# Substitutions in a minibinder against a NadR/Ttd14 AAA domain-containing protein

The target is a NadR/Ttd14 AAA domain-containing protein from Pseudomonadota.

Target sequence: MKNYILTGAPGSGKTTLLESLKNLNFTIISEAATDIIAQEQAIGTPEPWTDPSFIDKIILLQQERHLLSAISGKSVQFFDRSPLCTYALALYLEYPPSRLLLTEIERIQQTQCYERNVFFIENLGFITKTDARQISFDESLKFEKIHRDVYQQFGFNCIPVPKAPVPNRINYIIERL

Starting binder: MNLEGIPDEAIRASRAEHGAFYKRVLVEEGLLDPDVPDDEDYSPEFTRGFKEYLAALLRRLQQ

In silico complex, binder last:
Amino acid sequence: MKNYILTGAPGSGKTTLLESLKNLNFTIISEAATDIIAQEQAIGTPEPWTDPSFIDKIILLQQERHLLSAISGKSVQFFDRSPLCTYALALYLEYPPSRLLLTEIERIQQTQCYERNVFFIENLGFITKTDARQISFDESLKFEKIHRDVYQQFGFNCIPVPKAPVPNRINYIIERL
Amino acid sequence: MNLEGIPDEAIRASRAEHGAFYKRVLVEEGLLDPDVPDDEDYSPEFTRGFKEYLAALLRRLQQ
């Protein structure tokens, strides 16, 4: 089983690309951070990222989804972001990495459970602000640099997926599996 | 996390891939005997210890 990390900035067209990969019968493991934000907001916490426990809630959901991915029966799976993105988020928010986060990073390094090629979906040149994305374009560039540096620090090869029509982006990814 | 939604076969599949790592974690947490052999006869003990580990993590986050 090959586990590929796919990530990208807001407005990159990542969601459309993932839907196309799912329609081609690949398994897609959904992003956890957006779901945690929605769950926390639904129970009366409007800005869950202001509490450091936010990071561990994301990691636990990612761990659940990773466990379920082991019995999917597919040979190739795409993870919409990863615990490495969550590590970058902790650094960006200036939270000390928790024991759970560090344990998960250690697991990834020792087991090499993800393929070394990480697909970075390049943005389309704009960001639309939403409740789940309450950051400026300048702050998104700061996070993106931290995010790329984290993958490189842990030995991943970041493959940029350039701006192109969806079928061309799909073929670009498939040729590099 | 929905602990009840994680079937035992998902934990067994993860043990085949990550078992040496998680054995160390469970032993460190006091949830698995360090002398338990890493074979199929001990898969139920690993599975129970792993579920207890996840449950403990959830309790810490729900405080």

All structures and binding outcomes here are computed predictions, not measurements.

## Glu17 to Asp, Glu28 to Leu, Phe50 to Tyr, Leu61 to Val

The binder's Phe50 rests on target Leu67, and its Leu61 on target Asp56, Lys57 and Leu60. Do these substitutions favour binding or disfavour it?

They strongly disfavour predicted binding, leaving no reliable pose. A more polar ring at 50 or a shorter side chain at 61 may spoil hydrophobic packing.

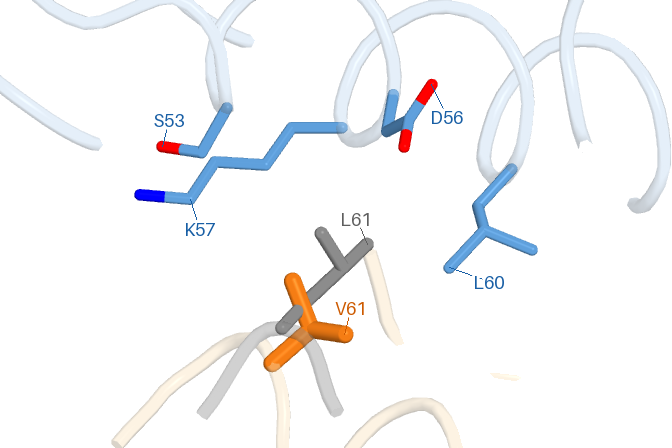
Leu61 (gray) to Val (orange), overlaid on the earlier pose beside target Asp56, Lys57 and Leu60 (blue). Dashes in these pictures mark polar contacts in a single prediction; the discussion ignores those that don't recur across predictions.

## Ala13 to Asp

Binder Ala13, in helix 1, sits against target Ala70. Does Asp strengthen or weaken the complex?

It weakens the modelled complex. Asp meets target Ile71 instead, and a charge probably suits this nonpolar patch poorly.

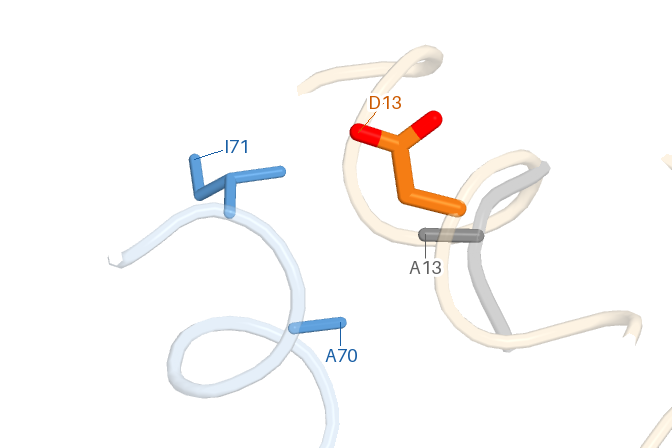
Ala13 to Asp, with target Ala70 and Ile71.

## Ile11 to Val, Ser14 to Tyr

In binder helix 1, Ile11 has no lasting contact and Ser14 grazes target Leu67 and Ala70. True or false: this pair makes a weaker binder?

False, it is predicted to bind more strongly and becomes the running best. Val11 only brushes target Leu67, while Tyr14 lies against target His66 and Leu67 and hydrogen-bonds to Arg107. Its ring and hydroxyl may outweigh losses elsewhere, including binder His18's hydrogen bonds to target His66 and Thr111, though neither substitution is tested alone.

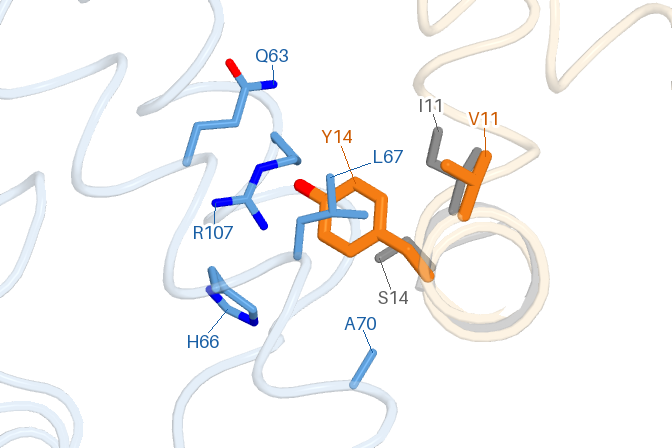
Ser14 to Tyr and Ile11 to Val, with target His66, Leu67 and Arg107.

## Phe50 to Ile, Leu58 to Tyr

In binder helix 3, Phe50 contacts target Leu67 and Leu58 skims target Leu60. Does this pair undermine the running best?

Yes, severely, and no dependable pose is predicted. Removing one ring and adding another may upset the helix's fit.

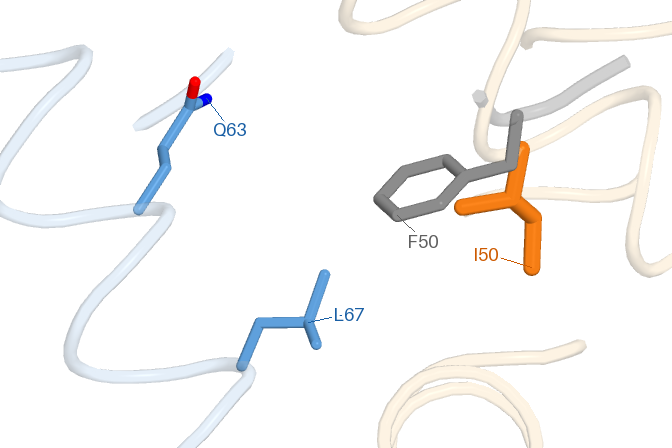
Phe50 to Ile, with target Gln63 and Leu67.

## Ala13 to Trp

Binder Ala13 offers target Ala70 just a methyl group. Does Trp favour binding or disfavour it?

It sharply disfavours predicted binding. Trp reaches both Ala70 and Ile71 on the target, but its bulk probably keeps the helix from seating well.

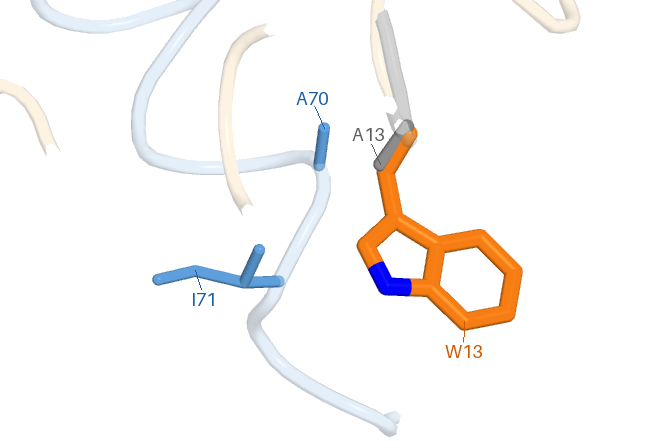
Ala13 to Trp, with target Ala70 and Ile71.

## Glu17 to Asp

Binder Glu17, in helix 1, lightly touches target Thr111 and Cys113. Does shortening it strengthen or weaken the complex?

It strengthens the predicted complex and is carried forward. Asp17 only grazes target Thr111, and binder His18 loses its packing against target Arg107, so the contacts do not explain the gain. The first candidate also contained this substitution: a losing group can hide a useful change.

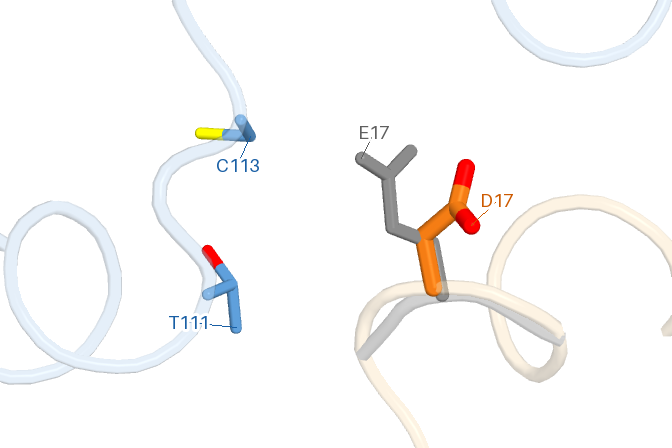
Glu17 to Asp, with target Thr111 and Cys113.

## Ala10 to Met, Asp17 to Ala, Tyr22 to Arg, Arg24 to His

Binder Ala10 touches target Ile71. Binder Tyr22 hydrogen-bonds to target Gln63 and Glu104 and leans on Arg107, while binder Arg24 bonds to target Glu106 and Gln110. True or false: this candidate binds more weakly?

True, far more weakly by prediction, with no credible pose. Possible causes include losing the salt bridge to target Glu106 and placing a positive charge beside target Arg107.

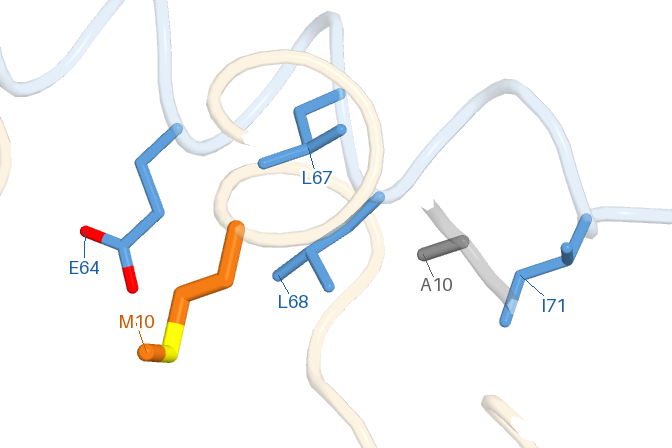
Ala10 to Met, overlaid on the earlier pose near target Leu67, Leu68 and Ile71.

## Val11 to Ser, Glu29 to Asp, Tyr53 to Glu, Leu54 to Val

Binder Glu29 forms a salt bridge with target Arg99; the others make only glancing contact. Do these substitutions undermine the running best?

Yes, predicted binding falls steeply and the pose becomes uncertain. Asp may be too short for the bridge, or lost hydrophobic bulk may loosen the binder's fold.

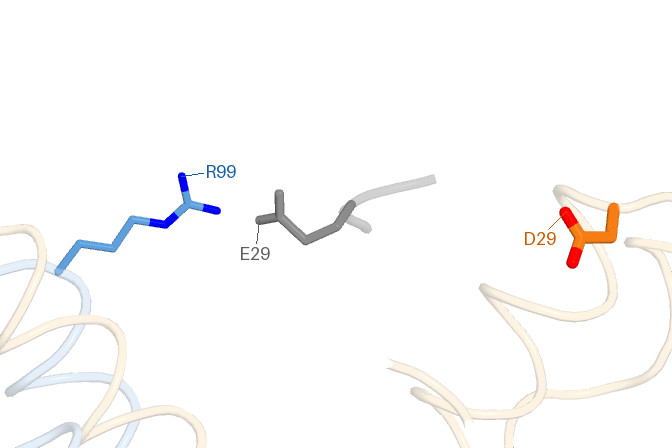
Glu29 to Asp, overlaid on the earlier pose near target Arg99.

## Tyr14 to Asn, Asp41 to Ser, Tyr53 to Asn, Gln62 to Ala

Of these binder residues, only Tyr14 makes substantial contact, with target His66, Leu67 and Arg107. Does the set favour binding or disfavour it?

It heavily disfavours computed binding, and no convincing pose emerges. Losing the ring at 14 is a plausible cause, though not an isolated one.

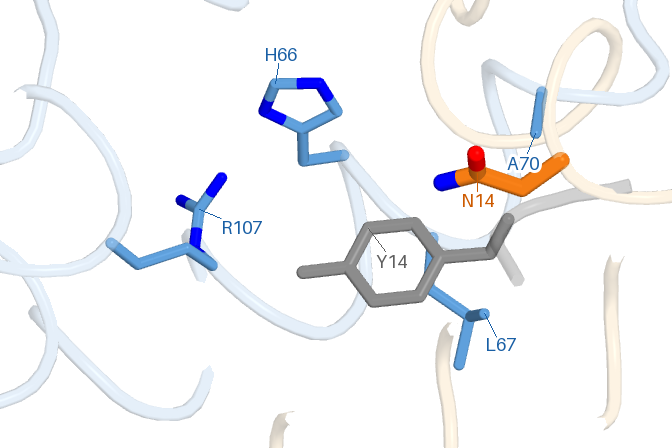
Tyr14 to Asn, overlaid on the earlier pose near target His66, Leu67 and Arg107.

## Asp41 to Tyr, Gly49 to Lys, Tyr53 to Asn, Arg60 to Lys

These lie in binder helices 2 and 3, and only Tyr53 brushes the target, at Leu100 and Thr103. Do they strengthen or weaken the complex?

They strengthen the modelled complex, and all four join the running best. Of the new residues only Lys60 reaches the target, grazing Arg99. Binder Met1 moves from target Leu60 to Gln63, and binder Ile6 and Leu61 gain target Leu68 and Arg99 respectively, while binder Tyr14 and Tyr22 lose hydrogen bonds. The benefit seems indirect, perhaps through how the helices settle.

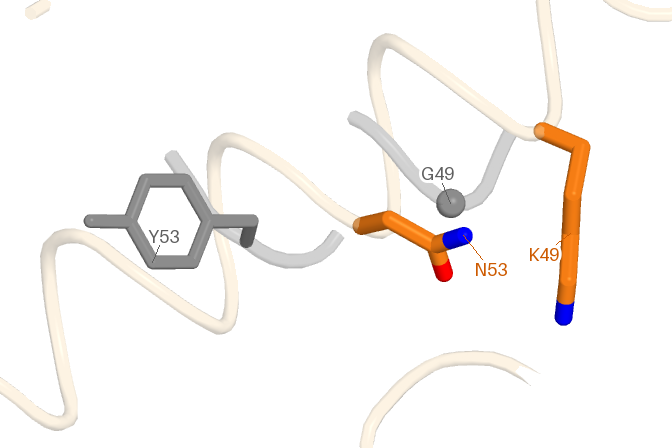
Tyr53 to Asn and Gly49 to Lys, with the old binder overlaid on the new pose.

## Phe21 to Thr

Binder Phe21, in helix 1, nestles among target Thr103, Glu106, Arg107 and Gln110. True or false: Thr makes a weaker binder?

True, it is predicted to be much weaker. Thr still touches target Arg107 and hydrogen-bonds to Gln110, and new contacts appear elsewhere. Apparently none replaces a broad ring covering the carbon portions of these polar side chains.

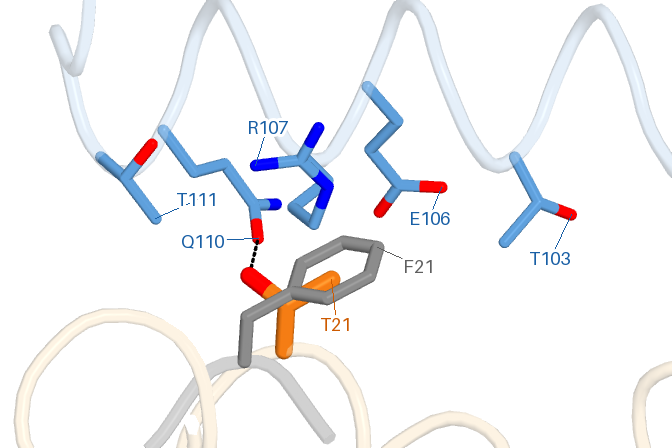
Phe21 to Thr, with target Thr103, Glu106, Arg107 and Gln110.

## Glu9 to Leu, Phe21 to Tyr

Binder Glu9 lies against target Ile71, and binder Phe21 fills the site around target Arg107. Does this pair undermine the running best?

Yes, greatly, in the prediction. The pose shifts: Leu9 meets target Leu67, Tyr21 hydrogen-bonds to the backbone of target Thr103, and binder Tyr14 leaves target His66. Either substitution could be pulling helix 1 out of place.

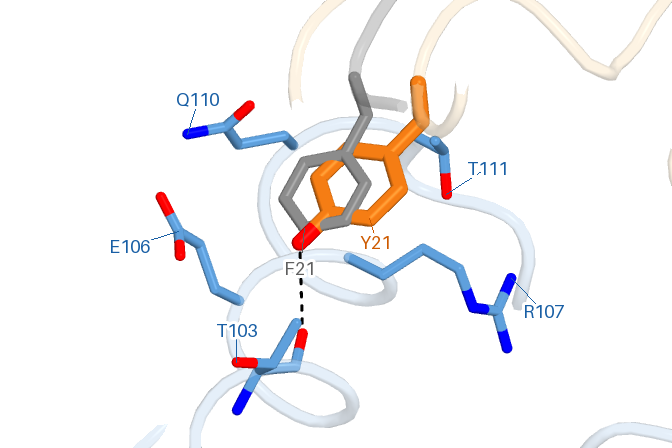
Phe21 to Tyr, with target Thr103, Glu106, Arg107 and Gln110.

## Asn2 to Ser, Ala10 to Gly, Tyr22 to Gln, Lys60 to Glu

Binder Ala10 and Tyr22 rest on target Ile71 and Arg107 respectively, while binder Asn2 and Lys60 skim target Glu64 and Arg99. Does this set favour binding or disfavour it?

It strongly disfavours predicted binding, with no trustworthy pose. Gly may destabilise the helix, and Gln lacks a ring to lay against the arginine.

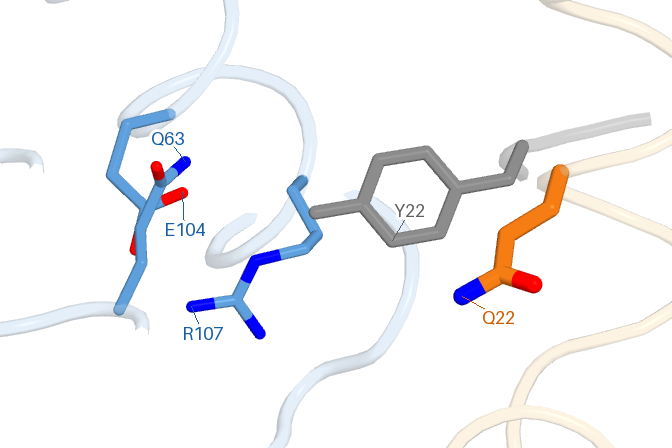
Tyr22 to Gln, overlaid on the earlier pose near target Gln63, Glu104 and Arg107.

## Ala10 to Ile, Phe21 to Leu, Leu61 to Glu, Gln62 to Asp

Binder Ala10 meets target Ile71, Phe21 the site around target Arg107, and Leu61 target Arg99, Leu100 and Thr103. Do these substitutions strengthen or weaken the complex?

They weaken the predicted complex drastically, leaving its pose unresolved. Crowding at 10, the missing ring at 21 and a charge near target Leu100 could each contribute.

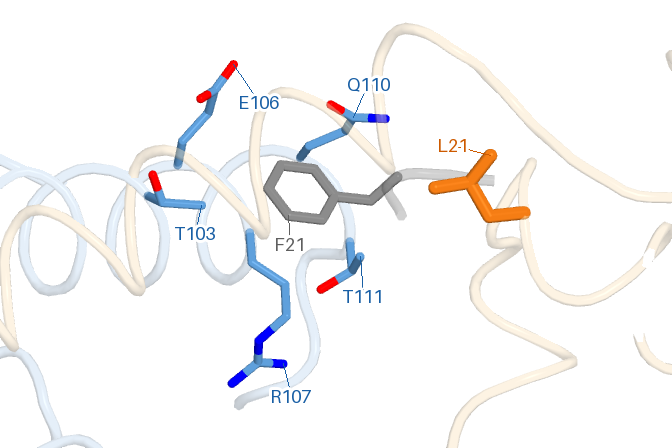
Phe21 to Leu, overlaid on the earlier pose near target Thr103, Glu106, Arg107 and Gln110.

## His18 to Asn

Binder His18 hydrogen-bonds to target Arg107 and contacts Thr111 and Cys113. True or false: Asn makes a weaker binder?

False; predicted binding barely shifts, and His18 stays. Asn gives up the packing but keeps the hydrogen bond, and binder Tyr14 regains its own to target Arg107, which may compensate.

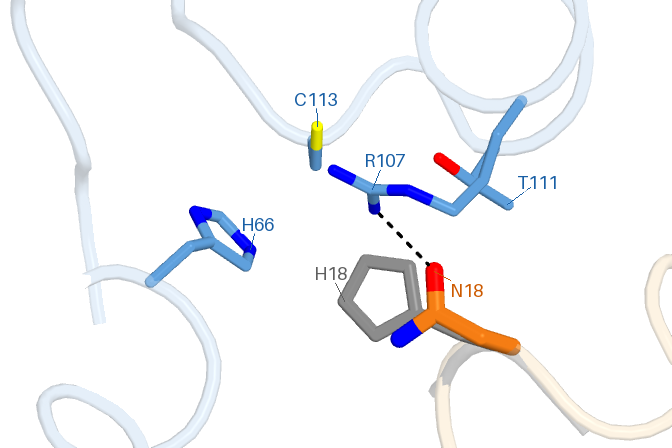
His18 to Asn, with target Arg107, Thr111 and Cys113.

## Leu26 to Phe

Binder Leu26, in helix 1, has no persistent target contact. Does Phe undermine the running best?

No, it keeps pace in the prediction, but is not adopted. Binder Tyr14 loses contact with target His66, yet Phe also stays off the target, probably explaining the unchanged outcome.

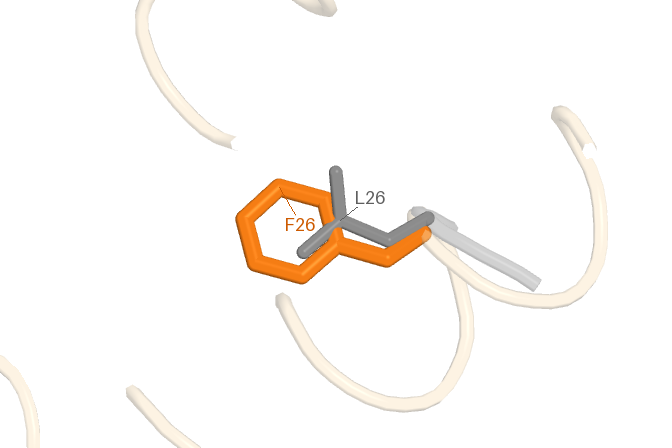
Leu26 to Phe in the binder.

## The overall best and what the predictions favour

The best design combines Ile11 to Val, Ser14 to Tyr, Glu17 to Asp, Asp41 to Tyr, Gly49 to Lys, Tyr53 to Asn and Arg60 to Lys. It is predicted to bind far better than the start, with a confidently modelled interface.

Final binder: MNLEGIPDEAVRAYRADHGAFYKRVLVEEGLLDPDVPDDEYYSPEFTRKFKENLAALLRKLQQ

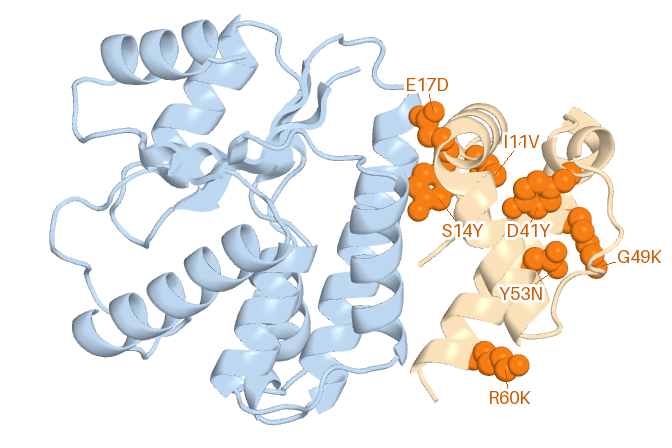
The final complex, with the target pale blue, the binder pale orange and substituted side chains as orange spheres.

The predictions favour aromatic rings along binder helix 1: most clearly Phe21 among target Thr103, Glu106, Arg107 and Gln110, and probably Tyr14 against target His66 and Leu67 and Tyr22 against target Arg107. They prefer small Ala at binder position 13, and perhaps 10, facing target Ala70 and Ile71. Asp outperforms Glu at binder position 17, while 18 accepts His or Asn as a hydrogen-bond partner.

On less direct evidence, they favour keeping hydrophobic Phe50 and Leu61 in the binder, along with salt bridges from its Arg24 and Glu29 to target Glu106 and Arg99. They disfavour charge or bulk at binder position 13, and trading the ring at 21 for a small polar side chain, even one that adds a hydrogen bond.